Q: What is the target, and where does the binder sit?

A: It is a WG repeat-containing protein from Stenotrophomonas, possibly just one domain. The site takes in its N-terminus, a neighbouring strand and several loops. Structures and outcomes here all come from a prediction model, with nothing measured in a lab.

Q: Here is the target: MEGCKRASDGTLIVAETALAQLEYDADGLAAVIAGKQHYYLRRDGRHLAVITYDSGPDYFEEGLTRASVDGQIGYYDRQLQPAFAARFDWGWPFKEGIAEVCQGCAPGKPDADGHTAIEGGKHYRIDRQGKILP

And the starting 76-residue minibinder: QSLYFFQIPKNFDPDVAAGDLAELEAEFAAAKNLSPEKREGYEDEIEFYEQGIRKRRARQERKRRGLKEPKNYRYQ

Predicted starting complex, target first:
């Protein structure tokens, strides 16, 4: 499809005619690839550049998906709003209201199946407000 | 910068996706006078389907063999 631009600040701009052609799920989301990046889009033009899972956009787990912002991971709801301001070098999906995150960690070498270990750094548990738990 | 983009399916069944990929490849092979942006769009969509099929089938094979997903891995 045509009707998509990347602004100089990296913002995705999707024309109204293009937004109208997409199919939206029951939560009002459409998943697209533009410029080799995976996005969730909403009908109003809101977008989020999410990380990938299994060659697709990251899934929602306990109402949150993960997006890469300036090289760090943040957690976002289905309205594509941040759940909290805190960001981490990597983070895992929430389970029972708790997520593991790390700082000073980085991806290692991909294995034969394309899996990349996250190596090093300090690991923390966070609650749904992004507060580090003891 | 103008971008050609495509919507990806909500559910990715590798057997269904293989049919969609074949149709997409036929469409690309028959296409004439493609702009660079539209050519890149076809190539990106083909790559999406190819990678998705491969990864889904590999995961299905691991489950069939009782292998666990690594806990500390970024799964692409």
């Amino acid at each position: 499809m045509e009707g998509c631009k990347r602004a100089s600040d990296g913002t995705l701009i999707v024309a109204e005619t293009a937004l109208a052609q997409l199919e939206y799920d029951a939560d009002g989301l459409a998943a697209v690839i533009a410029g080799k990046q995976h996005y969730y889009l909403r009908r109003d033009g809101r977008h989020l550049a999410v990380i990938t899972y299994d060659s697709g956009p990251d899934y929602f787990e306990e109402g949150l998906t993960r997006a890469s912002v300036d090289g760090q991971i943040g957690y976002y709801d289905r309205q594509l709003q941040p759940a909290f301001a805190a960001r981490f070098d990597w983070g895992w999906p929430f389970k029972e209201g708790i997520a593991e995150v790390c700082q000073g960690c980085a991806p290692g070498k991909p294995d034969a199946d394309g899996h990349t270990a996250i190596e090093g750094g300090k690991h923390y548990r966070i609650d749904r407000q992004g507060k580090i738990l003891p | 910068q103008s971008l050609y983009f495509f919507q990806i399916p909500k559910n990715f069944d590798p057997d269904v996706a293989a049919g969609d990929l074949a149709e997409l490849e036929a469409e690309f092979a028959a296409a004439k006078n493609l702009s660079p942006e539209k050519r890149e769009g076809y190539e990106d969509e083909i790559e999406f389907y190819e990678q998705g099929i491969r990864k889904r089938r590999a995961r299905q094979e691991r489950k069939r063999r009782g292998l666990k997903e690594p806990k500390n891995y970024r799964y692409q």

How do they meet?

A: The binder's first strand makes backbone hydrogen bonds with the target's N-terminus, Ala31 and Ile33. Its second helix forms salt bridges with target Lys36, Asp54 and Asp113, and its tail runs along target His115 to Ile118.

Q: The starting design is the current lead. What would you expect from Gln1Tyr in the binder?

A: Expect roughly unchanged binding. At the tip of the strand, glutamine makes a backbone hydrogen bond with target Arg6. Tyrosine bonds with target Gly3 instead and lies against Lys5, Ile13 and Ala15, but binder Leu3 loses some packing, so the changes may cancel. The lead stands.

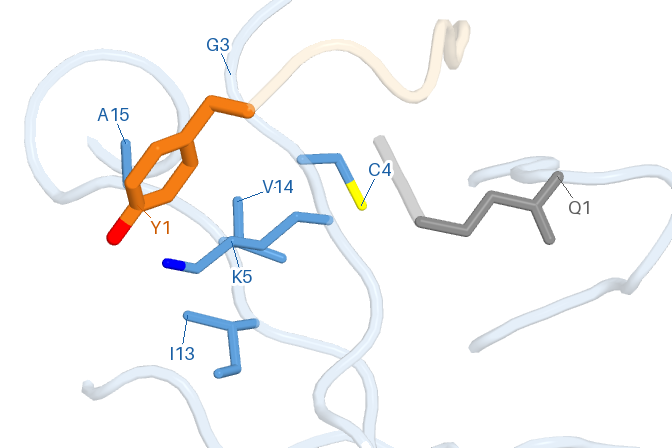
Gln1Tyr near target Gly3, Lys5, Ile13 and Ala15, with the old binder overlaid on the new pose, the old side chain gray, the new orange and target residues blue. Only one of the repeated predictions is pictured each time, with dashes for its possible hydrogen bonds; the text follows the consensus of the predictions, so the two can differ.

Q: How do Glu69Asp and Tyr73Phe together affect recognition of the target?

A: Predicted recognition looks essentially the same, so neither is kept. In the binder's tail, Glu69 only grazes target His115, while Tyr73 rests on His115, Thr116 and Ala117. Neither replacement holds a steady contact, which suggests that this packing is dispensable.

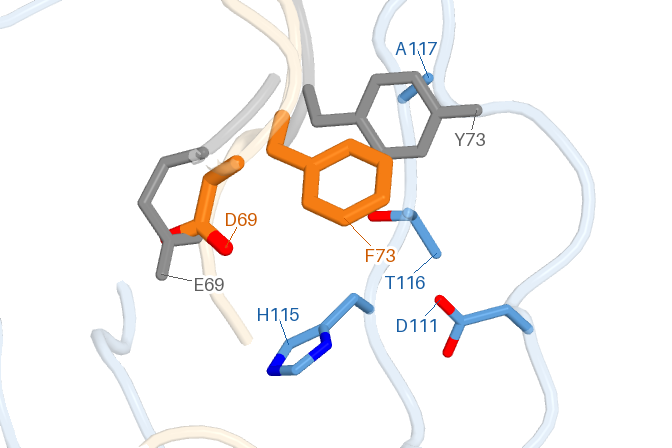
Glu69Asp and Tyr73Phe with target Asp111, His115, Thr116 and Ala117.

Q: If Arg74Pro were made, would binding suffer?

A: No, it is predicted to hold steady. Proline keeps arginine's packing against target Trp90, Thr116 and Ile118, though, lacking an amide hydrogen, it loses the backbone bond to Thr116. The positive charge seems unnecessary here. The lead keeps arginine.

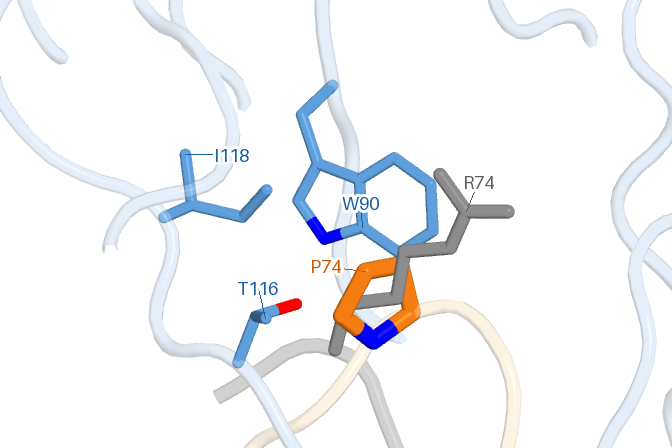
Arg74Pro beside target Trp90, Thr116 and Ile118.

Q: What would you expect from Phe5Gln?

A: Expect weaker binding, likely. From the binder's strand, phenylalanine fills a hydrophobic pocket formed by target Met1, Cys4, Ala18, Leu22, Val32 and Ala34. Glutamine ends up against Leu22 and Glu23 as the pose shifts and the strand's backbone pairing rearranges. A polar amide probably cannot anchor the strand in that pocket, and it is dropped.

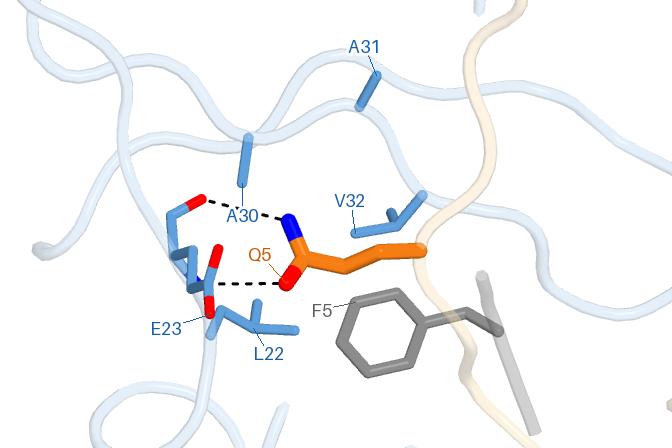
Phe5Gln with target Leu22, Glu23 and Val32, the old binder overlaid on the new pose.

Q: What do Gln1Trp and Phe5Arg do to recognition?

A: Predicted recognition suffers badly, and both are discarded. Tryptophan gives up the backbone bond to target Arg6 and covers much the same patch as tyrosine did. Arginine touches only target Met1, abandoning the rest of the pocket. A charge poorly suited to that greasy site is the likelier cause, though this round cannot separate the two.

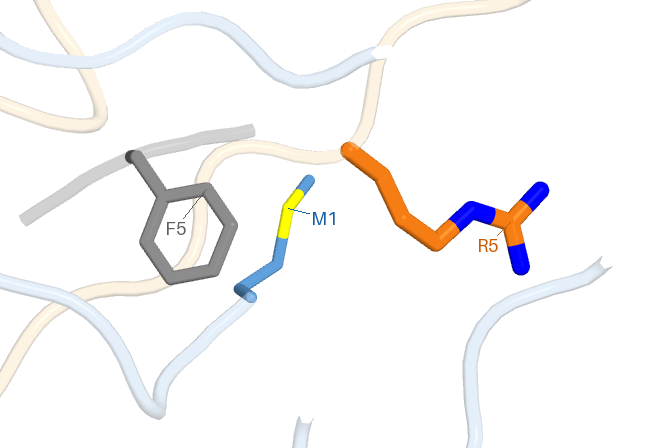
Phe5Arg beside target Met1, the old binder overlaid on the new pose.

Q: Would binding suffer with Asn72Tyr?

A: No, it should hold steady in the model. This tail residue keeps its backbone bond with target Ile118, and the ring adds packing on Trp92 and His123. That extra contact brings no clear gain, so asparagine stays.

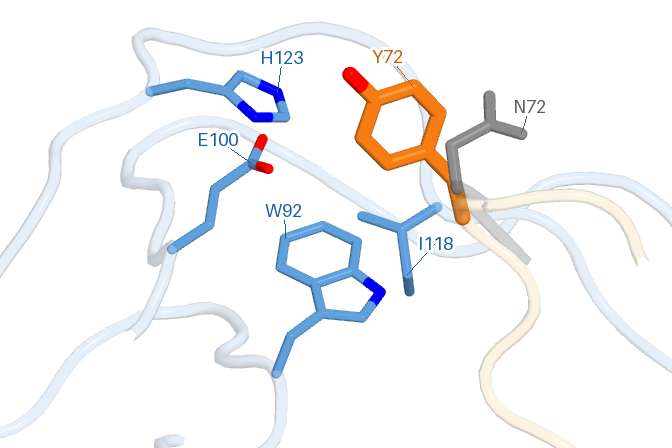
Asn72Tyr among target Trp92, Ile118 and His123.

Q: What would you expect from Asp44Ser with Tyr75Trp?

A: Expect little change in binding. Serine removes the second helix's salt bridge to target Lys36, while tryptophan in the tail rests on target Tyr53 and His115, just as tyrosine does. The bridge may count for little, as is common for exposed charge pairs. Neither substitution is kept.

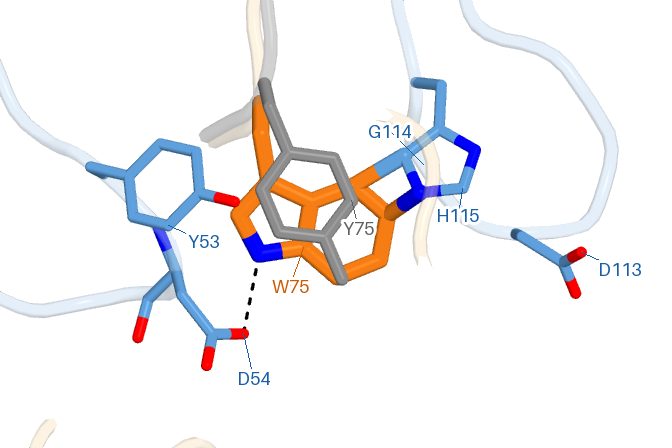
Tyr75Trp with target Tyr53, Asp54 and His115.

Q: How does Ser2Gln affect recognition?

A: It looks essentially the same in the prediction. Both side chains merely brush target Cys4 and Lys5, so the longer one seems to find nothing to grip. The lead is unchanged.

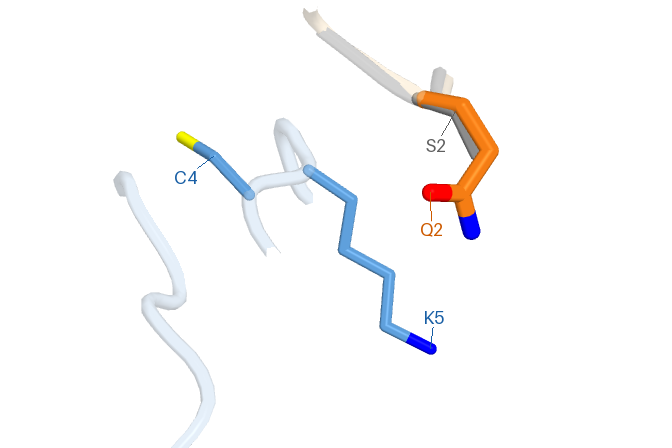
Ser2Gln next to target Cys4 and Lys5.

Q: If Leu3Tyr and Tyr75Ala were made, would binding suffer?

A: No, predicted binding holds steady. Tyr3 keeps leucine's strand contacts, adding packing on target Lys5 and a hydrogen bond to Arg6. Ala75 still touches target Tyr53 but no longer reaches His115. A gain may offset a loss, or both may be minor. Neither carries forward.

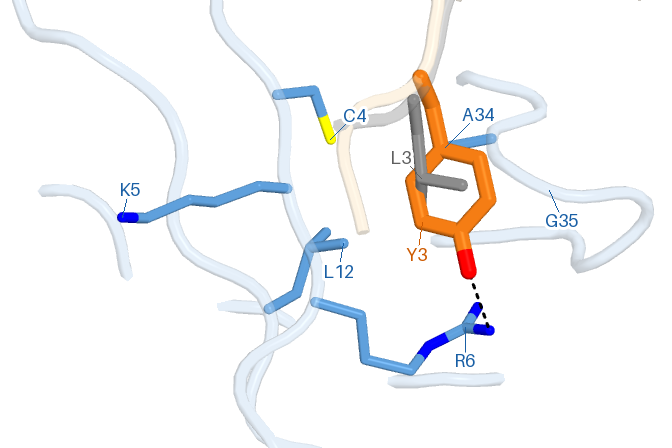
Leu3Tyr among target Cys4, Lys5, Arg6, Ala34 and Gly35.

Q: What would you expect from Phe48Ile with Lys71Leu?

A: Expect about the same binding. On the second helix, isoleucine covers target Ile33 as phenylalanine does, so a ring seems optional. In the tail, Lys71 has no steady partner, and leucine only skims target Trp92. The lead stays as it is.

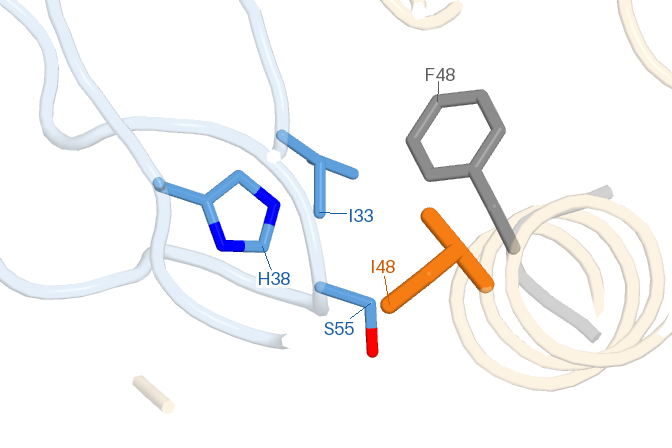
Phe48Ile with target Ile33, His38 and Ser55.

Q: What is the effect of Ile8Ala on recognition?

A: Predicted recognition improves, and this becomes the current lead. Just past the binder's strand, isoleucine packs against target Ala31, Ile33 and Pro57. Alanine touches only Ala31, keeping the backbone bond to it. Meanwhile, binder Glu47 gains a salt bridge with target Lys36, and binder Phe48 reaches target His38. Removing bulk may let the helix settle more comfortably on the target.

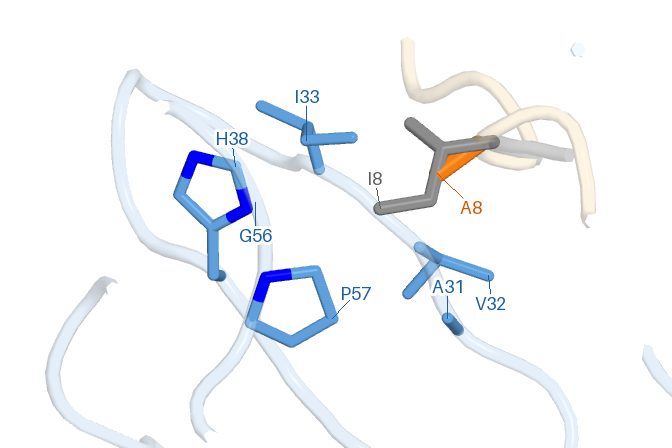
Ile8Ala near target Ala31, Ile33 and Pro57.

Q: Would binding suffer with Gln7Asn and Arg74Glu?

A: Yes, it is predicted to suffer badly, so neither is kept. Gln7, ending the strand, packs on target Leu22 and Glu23 and hydrogen-bonds to the Glu23 backbone. Asparagine, one carbon shorter, loses that bond and hardly touches either. Glu74 keeps arginine's contacts with target Trp90 and Thr116 but reverses the charge. The lost contacts point toward position 7, though neither substitution is tried alone.

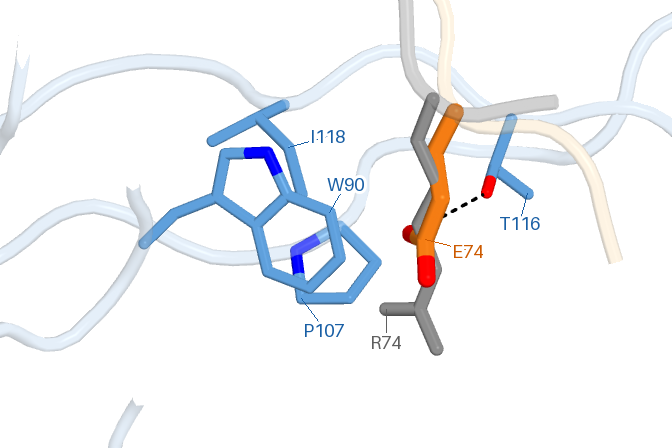
Arg74Glu with target Trp90, Pro107, Thr116 and Ile118.

Q: What would you expect from Phe5Ile with Tyr75Lys?

A: Expect weaker binding, likely. Isoleucine is hydrophobic but shorter, and misses target Ala18 and Leu22 in the pocket. Lysine swaps tyrosine's side-chain hydrogen bond to target Asp54 for a salt bridge and loses touch with Gly114. An underfilled pocket is a plausible cause, but lysine may contribute. Both are set aside.

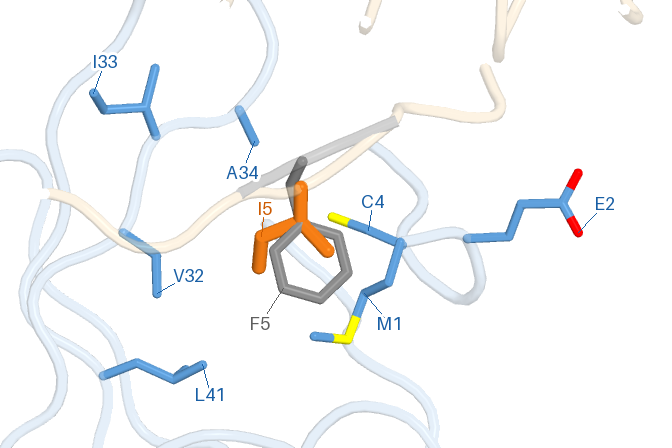
Phe5Ile among target Met1, Cys4, Val32 and Ala34.

Q: How do Phe5Met and Phe48Ile affect recognition?

A: Recognition is predicted to improve, and both enter the current lead. Methionine keeps most of phenylalanine's pocket contacts, including target Leu22, and trades Ala18 for Val14. Its long, flexible, nonpolar chain may follow the pocket's shape well. Ile48 stays on target Ile33 and exchanges His38 for Lys36. Phe48Ile made little difference earlier, but with another partner and another lead, so the credit belongs to the pair.

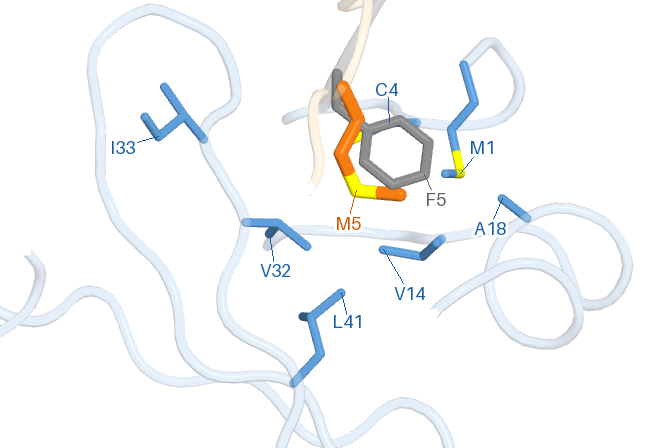
Phe5Met among target Met1, Cys4, Val14, Ala18 and Val32.

Q: If Ser2Asn were made, would binding suffer?

A: No, it is expected to hold steady. Like serine and glutamine, asparagine makes only glancing contact with target Cys4 and Lys5. Serine remains.

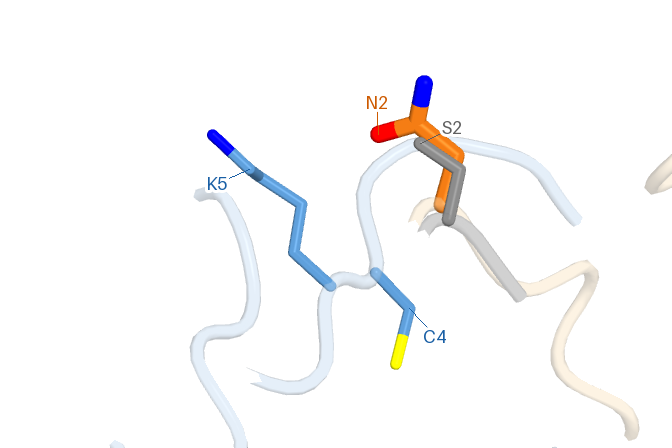
Ser2Asn next to target Cys4 and Lys5.

Q: What would you expect from Phe6Tyr?

A: Expect much weaker binding. Both residues make the strand's backbone bond with target Ile33, so the direct contacts do not explain the drop. Elsewhere, binder Ala8, Lys10 and Phe12 lose packing on target Val32, Tyr40 and Ser55, respectively. Perhaps the added hydroxyl disturbs how this stretch sits. Phenylalanine stays.

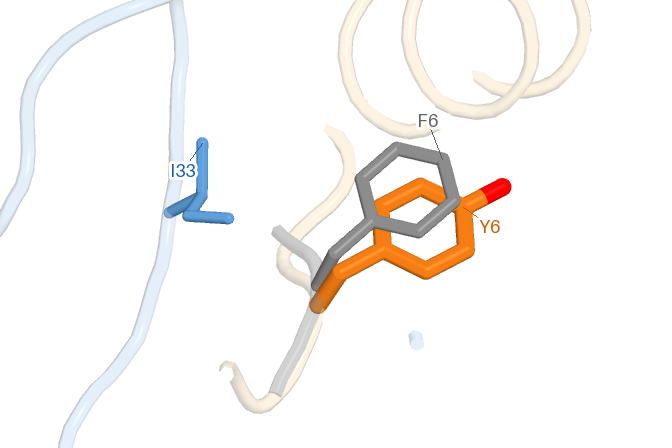
Phe6Tyr beside target Ile33.

Q: Which design is best overall?

A: The one carrying Phe5Met, Ile8Ala and Phe48Ile, with a confidently modelled interface and predicted binding far better than the start's.

Its sequence is: QSLYMFQAPKNFDPDVAAGDLAELEAEFAAAKNLSPEKREGYEDEIEIYEQGIRKRRARQERKRRGLKEPKNYRYQ

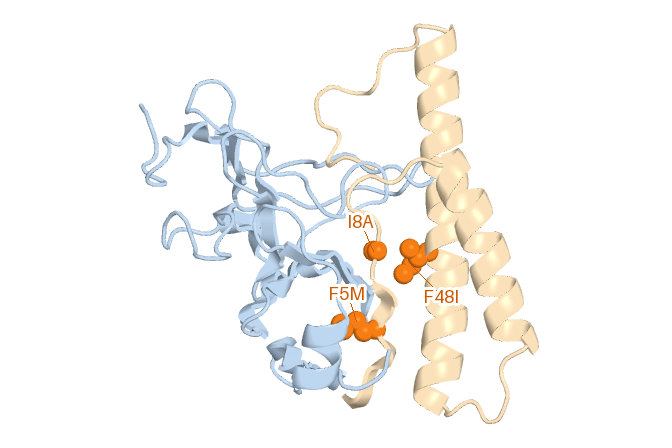
The final complex, with the target pale blue, the binder pale orange and side chains that differ from the start as orange spheres.

Q: What does this target want from a binder?

A: The predictions favor a strand paired with the target's N-terminus and its Ala31 to Ile33 stretch. Binder position 5 wants a long, nonpolar side chain spanning the pocket from target Cys4 to Leu22, with methionine in the best design. They also favor phenylalanine at 6, a small alanine at 8, and probably glutamine at 7 to reach target Glu23. On the helix, a hydrophobic residue at 48 covers target Ile33, and Glu47 and Arg59 pair with target Lys36 and Asp54, though those two are never varied. Position 2 and much of the tail look tolerant, and extra aromatic contacts at 1 or 72 bring no clear gain.

They argue against a polar residue at 5 and tyrosine at 6. Less certainly, because these come in pairs, avoid arginine or isoleucine at 5, asparagine at 7 and glutamate at 74.